Target, a CAP-Gly domain-containing protein (possibly a single domain of it): MYMWLLLQVLNKVLQVGDRCEVRVRGATARRGVVSFKGETKFREGIWIGITYDLPVGKNDGAVAGERYFQCADKHGGFVRPVDVETGDFPPLEDDMDEI

Starting minibinder, 91 residues: MTEAFRKFVEAMLRFLEENVGKGVSREQFLEALERYYEKYGRGNLSHNPERYVKATREEAEEAEGDFNETVYMFIPFFRELLRMAEESEEI

Co-folded model of the target and the binder:
């Protein structure tokens, strides 16, 4: 019932495609792109799927045989919305791609 | 979750839980939201927490029908924000 309200609020807070910085308790901050938001089959509640710039995640966008997004292995992770900050977060090692 | 944003969310949740049985008007909701934002949030929130406050204001302003039904949706919404922060985890 309240899940609809949470999704309505989240649609005003962050979008798939946003650059972000992720701060999960006990880990250093990591940067990437929001690649999924919504409910999942592995655990209740709303999750944010992240494609990290570096191989510092846990998966490739799938968990327990269900695919939510696609990325390189170990670049994907799912975190709670409150652990995600969106904004001007350029890739930390991205300048080589411009040559 | 920052301490400031957590305090704001806790204050809003407490206010709603204590008053929903008597009825909470849109005007009372919005007044409380601004009061707790001023008390805990202004100058102390990062970018996305500011957006959560703005989005909450907009949803309350845009809500149609009996506003007490909207309050009954906001109570578990604020509880979930706190639960997610306390169970910070990654899969």
């Amino acid at each position: 019932m309240y899940m609809w309200l949470l999704l309505q609020v989240l649609n005003k807070v962050l979008q798939v495609g946003d650059r972000c910085e992720v701060r999960v308790r006990g880990a250093t901050a990591r940067r990437g792109v929001v690649s999924f938001k919504g409910e999942t089959k592995f655990r209740e509640g709303i999750w944010i799927g992240i494609t990290y710039d570096l191989p510092v995640g846990k998966n490739d966008g799938a968990v327990a045989g269900e695919r939510y997004f696609q990325c390189a292995d170990k670049h994907g992770g799912f975190v709670r919305p409150v652990d995600v900050e969106t904004g001007d977060f350029p890739p930390l090692e991205d300048d080589m791609d411009e040559i | 979750m920052t301490e400031a944003f957590r305090k704001f969310v806790e204050a809003m949740l407490r206010f709603l839980e204590e008053n929903v049985g008597k009825g909470v008007s849109r005007e009372q909701f919005l007044e409380a939201l601004e009061r707790y934002y001023e008390k805990y949030g202004r100058g102390n929130l990062s970018h996305n927490p500011e957006r959560y406050v703005k989005a909450t204001r907009e949803e309350a302003e845009e809500a149609e029908g009996d506003f007490n039904e909207t309050v009954y949706m906001f109570i578990p919404f604020f509880r979930e924000l706190l639960r997610m922060a306390e169970e910070s985890e990654e899969i």

The binder's third and fourth helices lie against the target's N-terminal helix, from Tyr2 to Val13, and also meet target residues Arg80 to Thr86. The binder's tail reaches a patch that includes the target's Arg30, Phe42, Arg43, Trp47, Tyr52 and Lys58. Every structure and outcome here is computed, and none is measured. Each step makes its swaps in the working design, the best one so far, and is compared with it.

## Step 1: positions 59 and 90

Q: If we introduce E59S/E90I, should we expect the binder to improve?

A: No, expect a decline. Binder Glu59 forms a salt bridge with target Lys12, which the short serine only grazes. Binder Glu90 pairs with target Arg30 and hydrogen-bonds to target Tyr52 and Lys58, while isoleucine offers only packing. Losing either set of polar contacts could explain the decline.

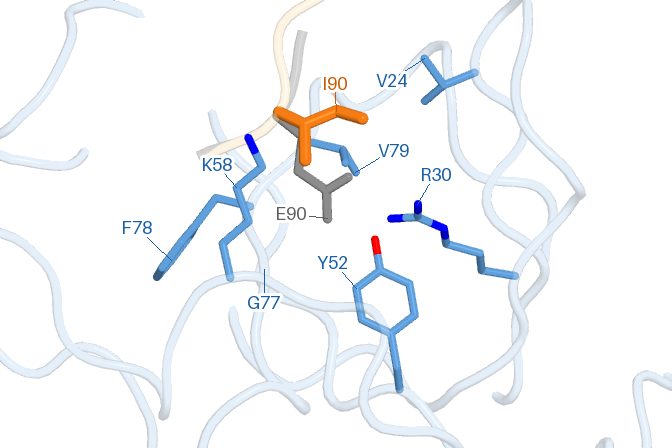
E90I near target Arg30, Tyr52 and Lys58, with the old side chain gray, the new one orange and target residues blue. Here and below, any dashes link polar atoms that lie close in one sampled model; the text counts only contacts that most of the models share.

## Step 2: positions 80 and 88

Q: Should E80F/S88G be avoided?

A: Yes, predicted binding drops. Phenylalanine at binder position 80 keeps the contact with target Tyr2 and adds Leu6 and Arg80. Glycine, however, gives up binder Ser88's hydrogen bonds to the target's Arg25 backbone and Asp83. A looser tail may outweigh the extra packing.

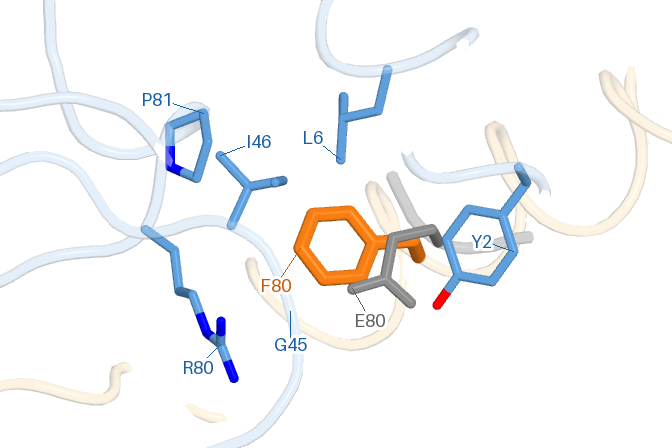
E80F with target Tyr2, Leu6 and Arg80.

## Step 3: positions 51 and 55

Q: If R51L/A55E is the only difference from the working design, does predicted binding stay the same?

A: Yes, about the same, so the working design stands. In the binder's third helix, leucine still touches target Val13 but lacks Arg51's hydrogen bonds to that residue's backbone and to target Thr86. Binder Glu55 rests against target Lys12, while binder Glu58 and Glu59 lose their salt bridges to it. The contacts do not explain why these losses cost so little.

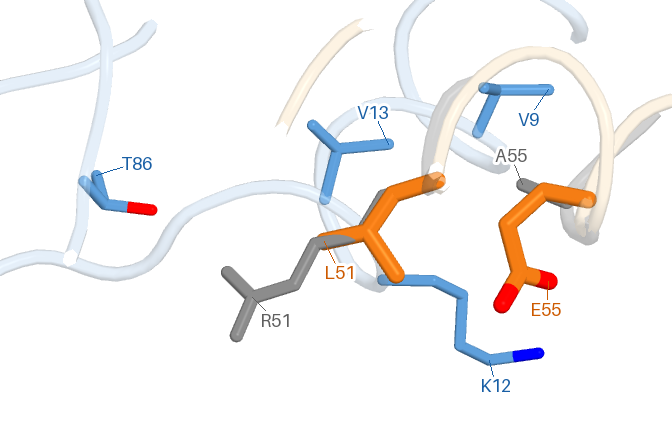
R51L/A55E with target Val9, Lys12, Val13 and Thr86.

## Step 4: positions 51 and 81

Q: What's the verdict on R51V/L81R?

A: Strongly unfavorable, with much weaker predicted binding. Valine at binder position 51 keeps only the packing against target Val13, much as leucine does, but its branching near the backbone suits a helix poorly. Arginine at binder position 81 makes fuller contact with target Val82, yet brings a charge to a nonpolar partner. Either could contribute.

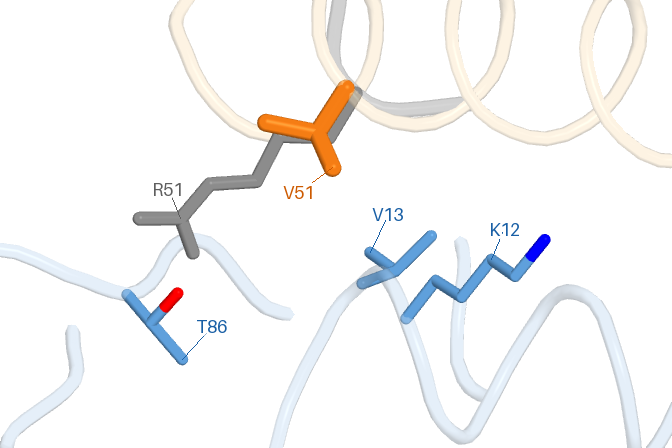
R51V with target Lys12, Val13 and Thr86.

## Step 5: positions 46 and 59

Q: Is S46G/E59L predicted to make this a weaker binder?

A: Yes, weaker. Glycine removes the hydroxyl of binder Ser46, a loop residue that hydrogen-bonds to target Glu85. Leucine at binder position 59 lies against target Gln8, Val9 and Lys12 but cannot form a salt bridge. The new packing seems not to repay the polar losses.

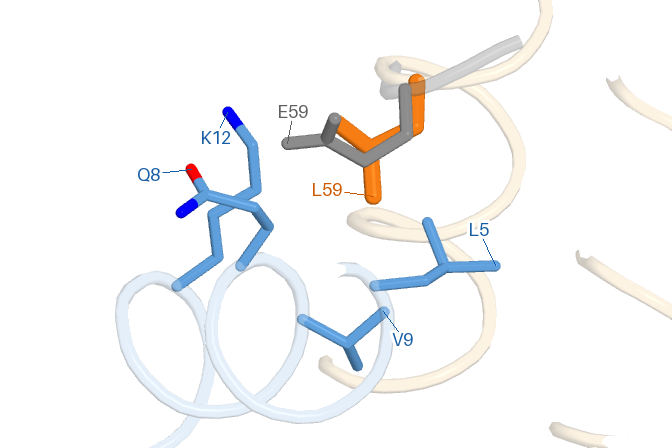
E59L with target Leu5, Gln8, Val9 and Lys12.

## Step 6: positions 51 and 76

Q: Which way does predicted binding move with R51I/P76W?

A: Downward. Isoleucine at binder position 51 touches target Val13 without hydrogen-bonding, and is branched like valine. Tryptophan extends binder position 76 from target Tyr2 to Met3. Meanwhile, binder Asn48 loses its contact with target Val13 and hydrogen bonds to Glu85 and the Thr86 backbone, suggesting that the helices sit less well.

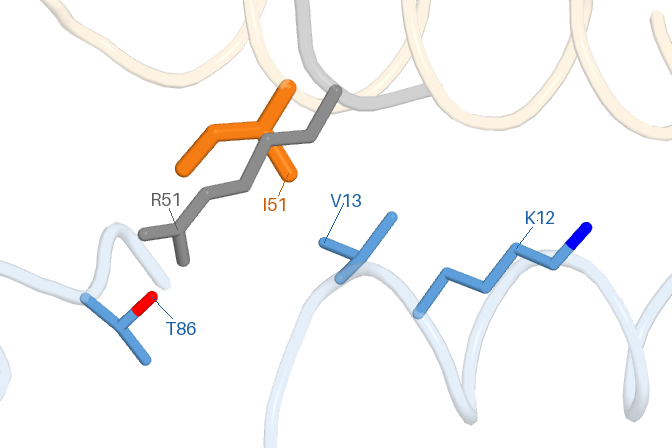
R51I with target Lys12, Val13 and Thr86.

## Step 7: positions 77 and 89

Q: If we introduce F77V/E89I, should we expect the binder to improve?

A: Yes, improvement is expected, and this becomes the working design. Valine at binder position 77 keeps target Leu5 and Leu6, trading Val9 for Tyr2. In the binder's tail, Ile89 gives up a salt bridge with target Arg43 but lies against both Arg43 and Trp47. A compact side chain at 77 or a nonpolar one at 89 may fit better; the pair shares the credit.

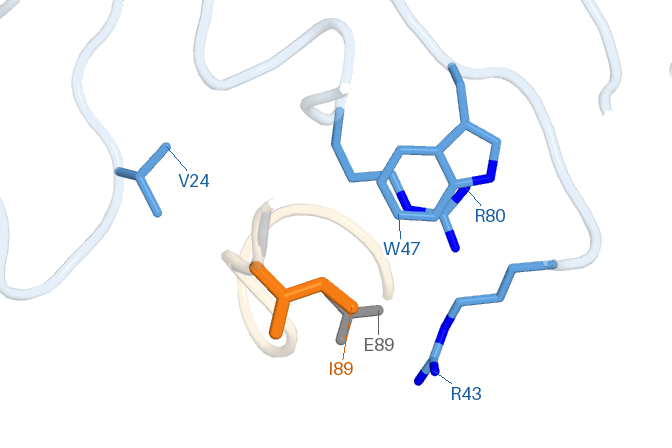
E89I with target Arg43 and Trp47.

## Step 8: positions 21 and 89

Q: Should G21E/I89K be avoided?

A: Not necessarily; it is predicted to be neutral, and is not kept. Binder position 21, in the first helix, has no lasting target contact either way. Binder Lys89 loses target Trp47 and puts a positive charge beside target Arg43. That looks unfavorable, so the tolerance suggests that position 89 is forgiving.

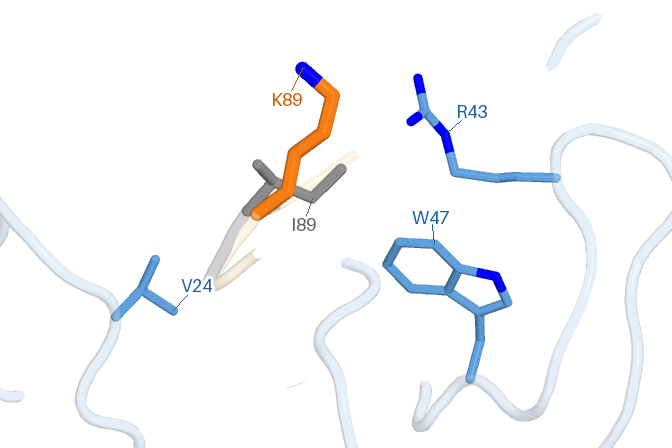
I89K with target Val24, Arg43 and Trp47.

## Step 9: positions 46 and 76

Q: If S46T/P76G is the only difference from the working design, does predicted binding stay the same?

A: No, it increases, and both swaps carry forward. Binder Thr46 keeps a hydroxyl and the hydrogen bond to target Glu85. Binder Gly76 only brushes target Tyr2, where proline makes real contact. The contacts show no obvious gain, though removing proline from within the fourth helix may let it settle better.

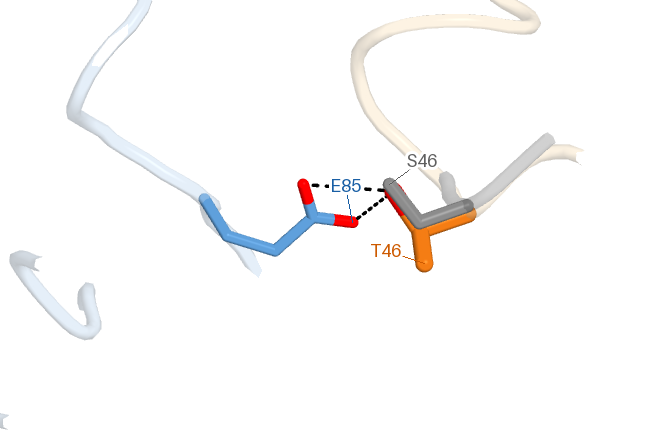
S46T with target Glu85.

## Step 10: positions 48 and 77

Q: What's the verdict on N48Y/V77Y?

A: Unfavorable, with weaker predicted binding. Binder Asn48 hydrogen-bonds to target Val84, Glu85 and Thr86. Tyrosine keeps the Val84 bond and reaches the target's Pro81 backbone, but drops the others, and binder Thr46 and His47 also lose their bonds to target Glu85. Binder Tyr77 trades target Tyr2 back for Val9. The disrupted polar network is a plausible cause.

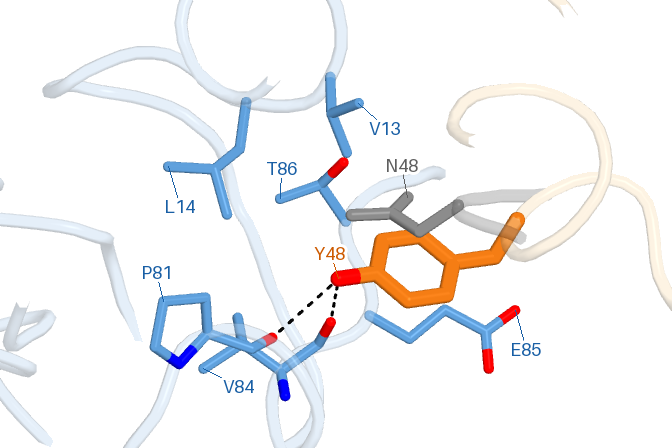
N48Y with target Pro81, Val84, Glu85 and Thr86.

## Step 11: positions 51 and 73

Q: Is R51K/M73Q predicted to make this a weaker binder?

A: No, predicted binding is about unchanged, and the working design stays. Binder Lys51, long and positive like arginine, keeps both the packing and the hydrogen bond at target Val13. Binder Gln73 gives up methionine's packing against target Trp4 and Leu5, which appears dispensable.

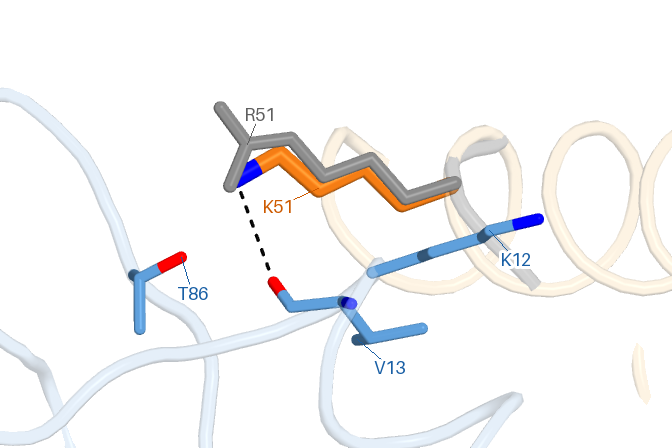
R51K with target Lys12, Val13 and Thr86.

## Step 12: positions 76 and 90

Q: Which way does predicted binding move with G76I/E90W?

A: Downward. Binder Ile76 meets target Tyr2, but binder Val77 and Glu80 lose touch with it. Binder Trp90 keeps the backbone bond to target Lys58 and lies against Val24 and Arg30, yet loses the salt bridge to Arg30 and the hydrogen bond to target Tyr52. As in step 1, nonpolar bulk seems a poor substitute for this glutamate.

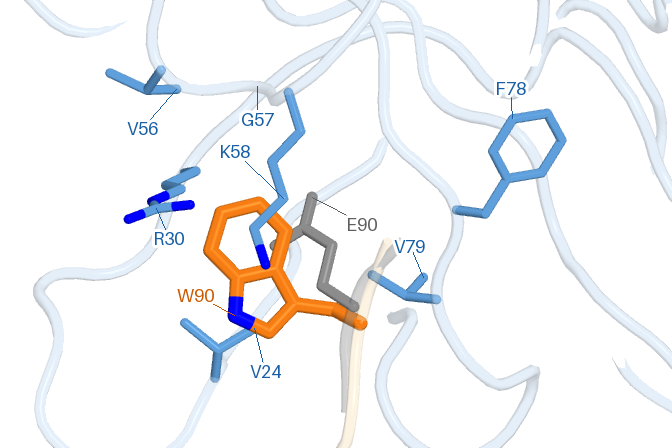
E90W with target Val24, Arg30 and Lys58.

## Step 13: positions 56 and 73

Q: If we introduce T56I/M73Q, should we expect the binder to improve?

A: No, expect no meaningful change; neither swap is kept. Isoleucine gives binder position 56 a new contact with target Val9. Binder Gln73 meets target Met1 and Tyr2 in place of Trp4 and Leu5, and binder Leu81 leaves target Val82. These changes may be minor or may cancel.

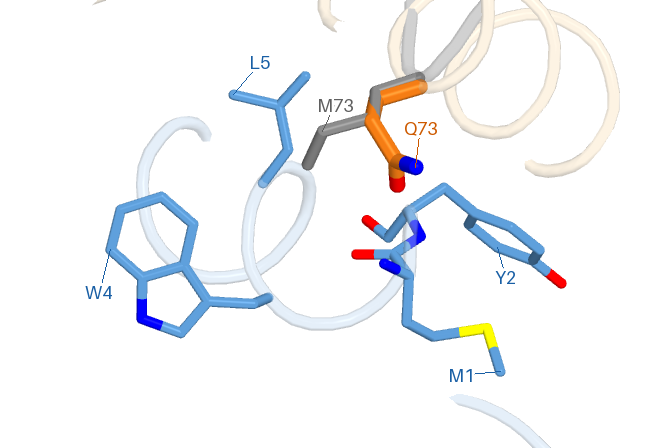
M73Q with target Met1, Tyr2, Trp4 and Leu5.

## Step 14: positions 80 and 88

Q: Should E80D/S88L be avoided?

A: Yes, predicted binding drops. The shorter binder Asp80 hydrogen-bonds to target Tyr2 but no longer reaches Leu6. Binder Leu88 touches target Arg25 without serine's hydrogen bond, and binder Glu90 loses packing against target Tyr52 and Lys58. This echoes step 2 and suggests that serine positions the tail, although position 80 changes in both steps.

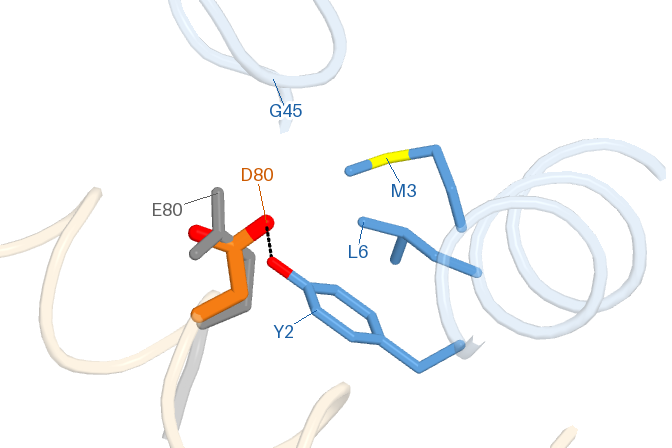
E80D with target Tyr2 and Leu6.

## Step 15: positions 51 and 85

Q: If R51K/A85G is the only difference from the working design, does predicted binding stay the same?

A: Yes, roughly, so nothing carries forward. Binder Lys51 again reproduces arginine's contacts with target Val13. Binder Ala85 only skims target Val82, and glycine skims Val82 and Arg25, so there seems little to lose.

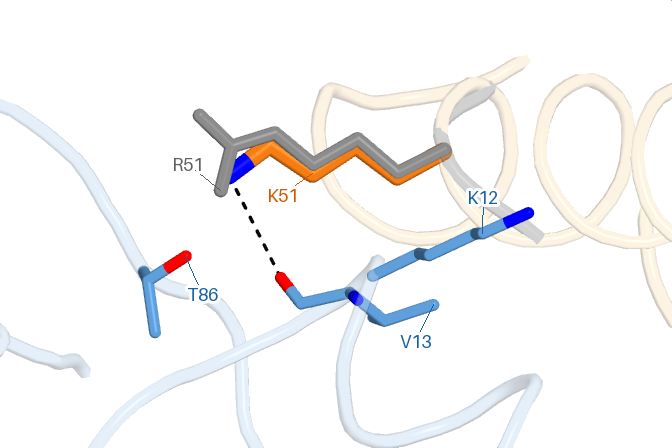
R51K beside target Lys12, Val13 and Thr86.

## Step 16: positions 73 and 85

Q: What's the verdict on M73Q/A85G?

A: Neutral in the prediction, and the working design stands. Binder Gln73 trades target Trp4 and Leu5 for Tyr2. The backbone of binder Gly85 now hydrogen-bonds to target Arg25, a bond absent in step 15 and so perhaps a fragile one.

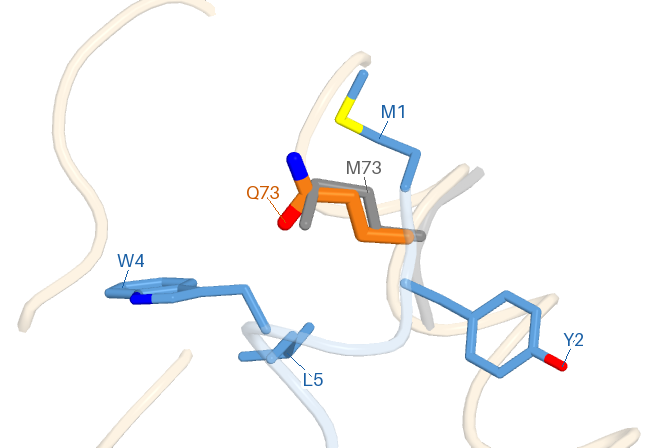
M73Q beside target Met1, Tyr2, Trp4 and Leu5.

## Step 17: positions 21 and 73

Q: Is G21E/M73Q predicted to make this a weaker binder?

A: No, predicted binding holds about level, and the swaps are not kept. Binder Glu21 again finds no lasting partner, and binder Gln73 touches target Met1 instead of Trp4 and Leu5. Glutamine's shifting contacts across these neutral steps suggest that position 73 carries little of the interface.

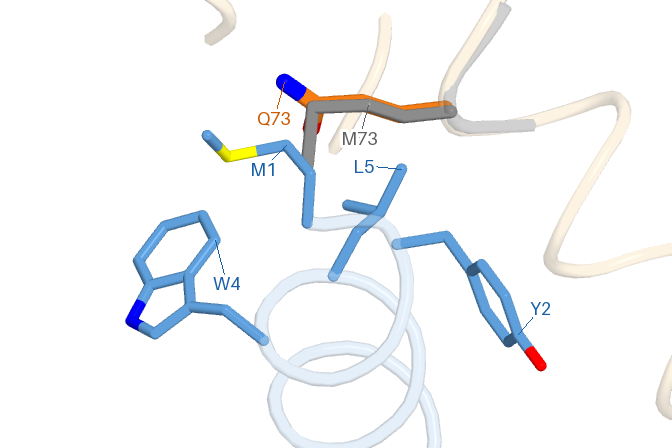
M73Q near target Met1, Tyr2, Trp4 and Leu5.

## What the target wants

The best design overall comes from step 9 and carries S46T/P76G/F77V/E89I. It is predicted to bind far better than the start, with a confidently modelled interface.

Final sequence: MTEAFRKFVEAMLRFLEENVGKGVSREQFLEALERYYEKYGRGNLTHNPERYVKATREEAEEAEGDFNETVYMFIGVFRELLRMAEESIEI

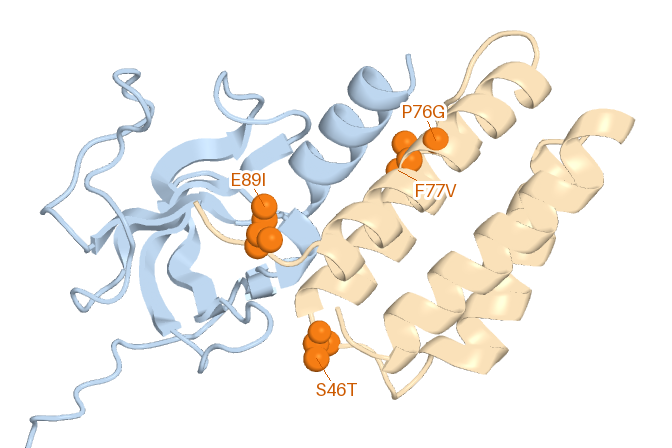
The final complex, with the target pale blue, the binder pale orange and side chains that differ from the start as orange spheres.

Because swaps come in pairs, preferences at single positions are inferences. Along the target's N-terminal helix, the predictions favor nonpolar cover from binder Tyr52, Ala55, Phe74 and a compact Val77, with little bulk at 76 and glutamates, including Glu59, around target Lys12. At target Val84 to Thr86, they favor hydrogen bonding from a hydroxyl at binder position 46 and from Asn48. Binder position 51 takes arginine or lysine, and apparently leucine, against target Val13.

In the tail, the predictions favor binder Ser88 for the target's Arg25 backbone and Glu90 for its Arg30 and Tyr52. Binder Ile91, never varied, nestles among target Phe42, Trp47 and Val63. Binder position 89 works with isoleucine but tolerates lysine, and positions 21, 73 and 85 accept the swaps tried.

The predictions argue against nonpolar replacements for binder Glu59, Ser88 and Glu90, glycine at 46, valine or isoleucine at 51, and arginine at 81. They also disfavor the tyrosine pair at 48 and 77, bulk at 76, and phenylalanine or aspartate at 80. Extra packing is repeatedly no bargain in these models when it comes at the cost of well-placed polar contacts.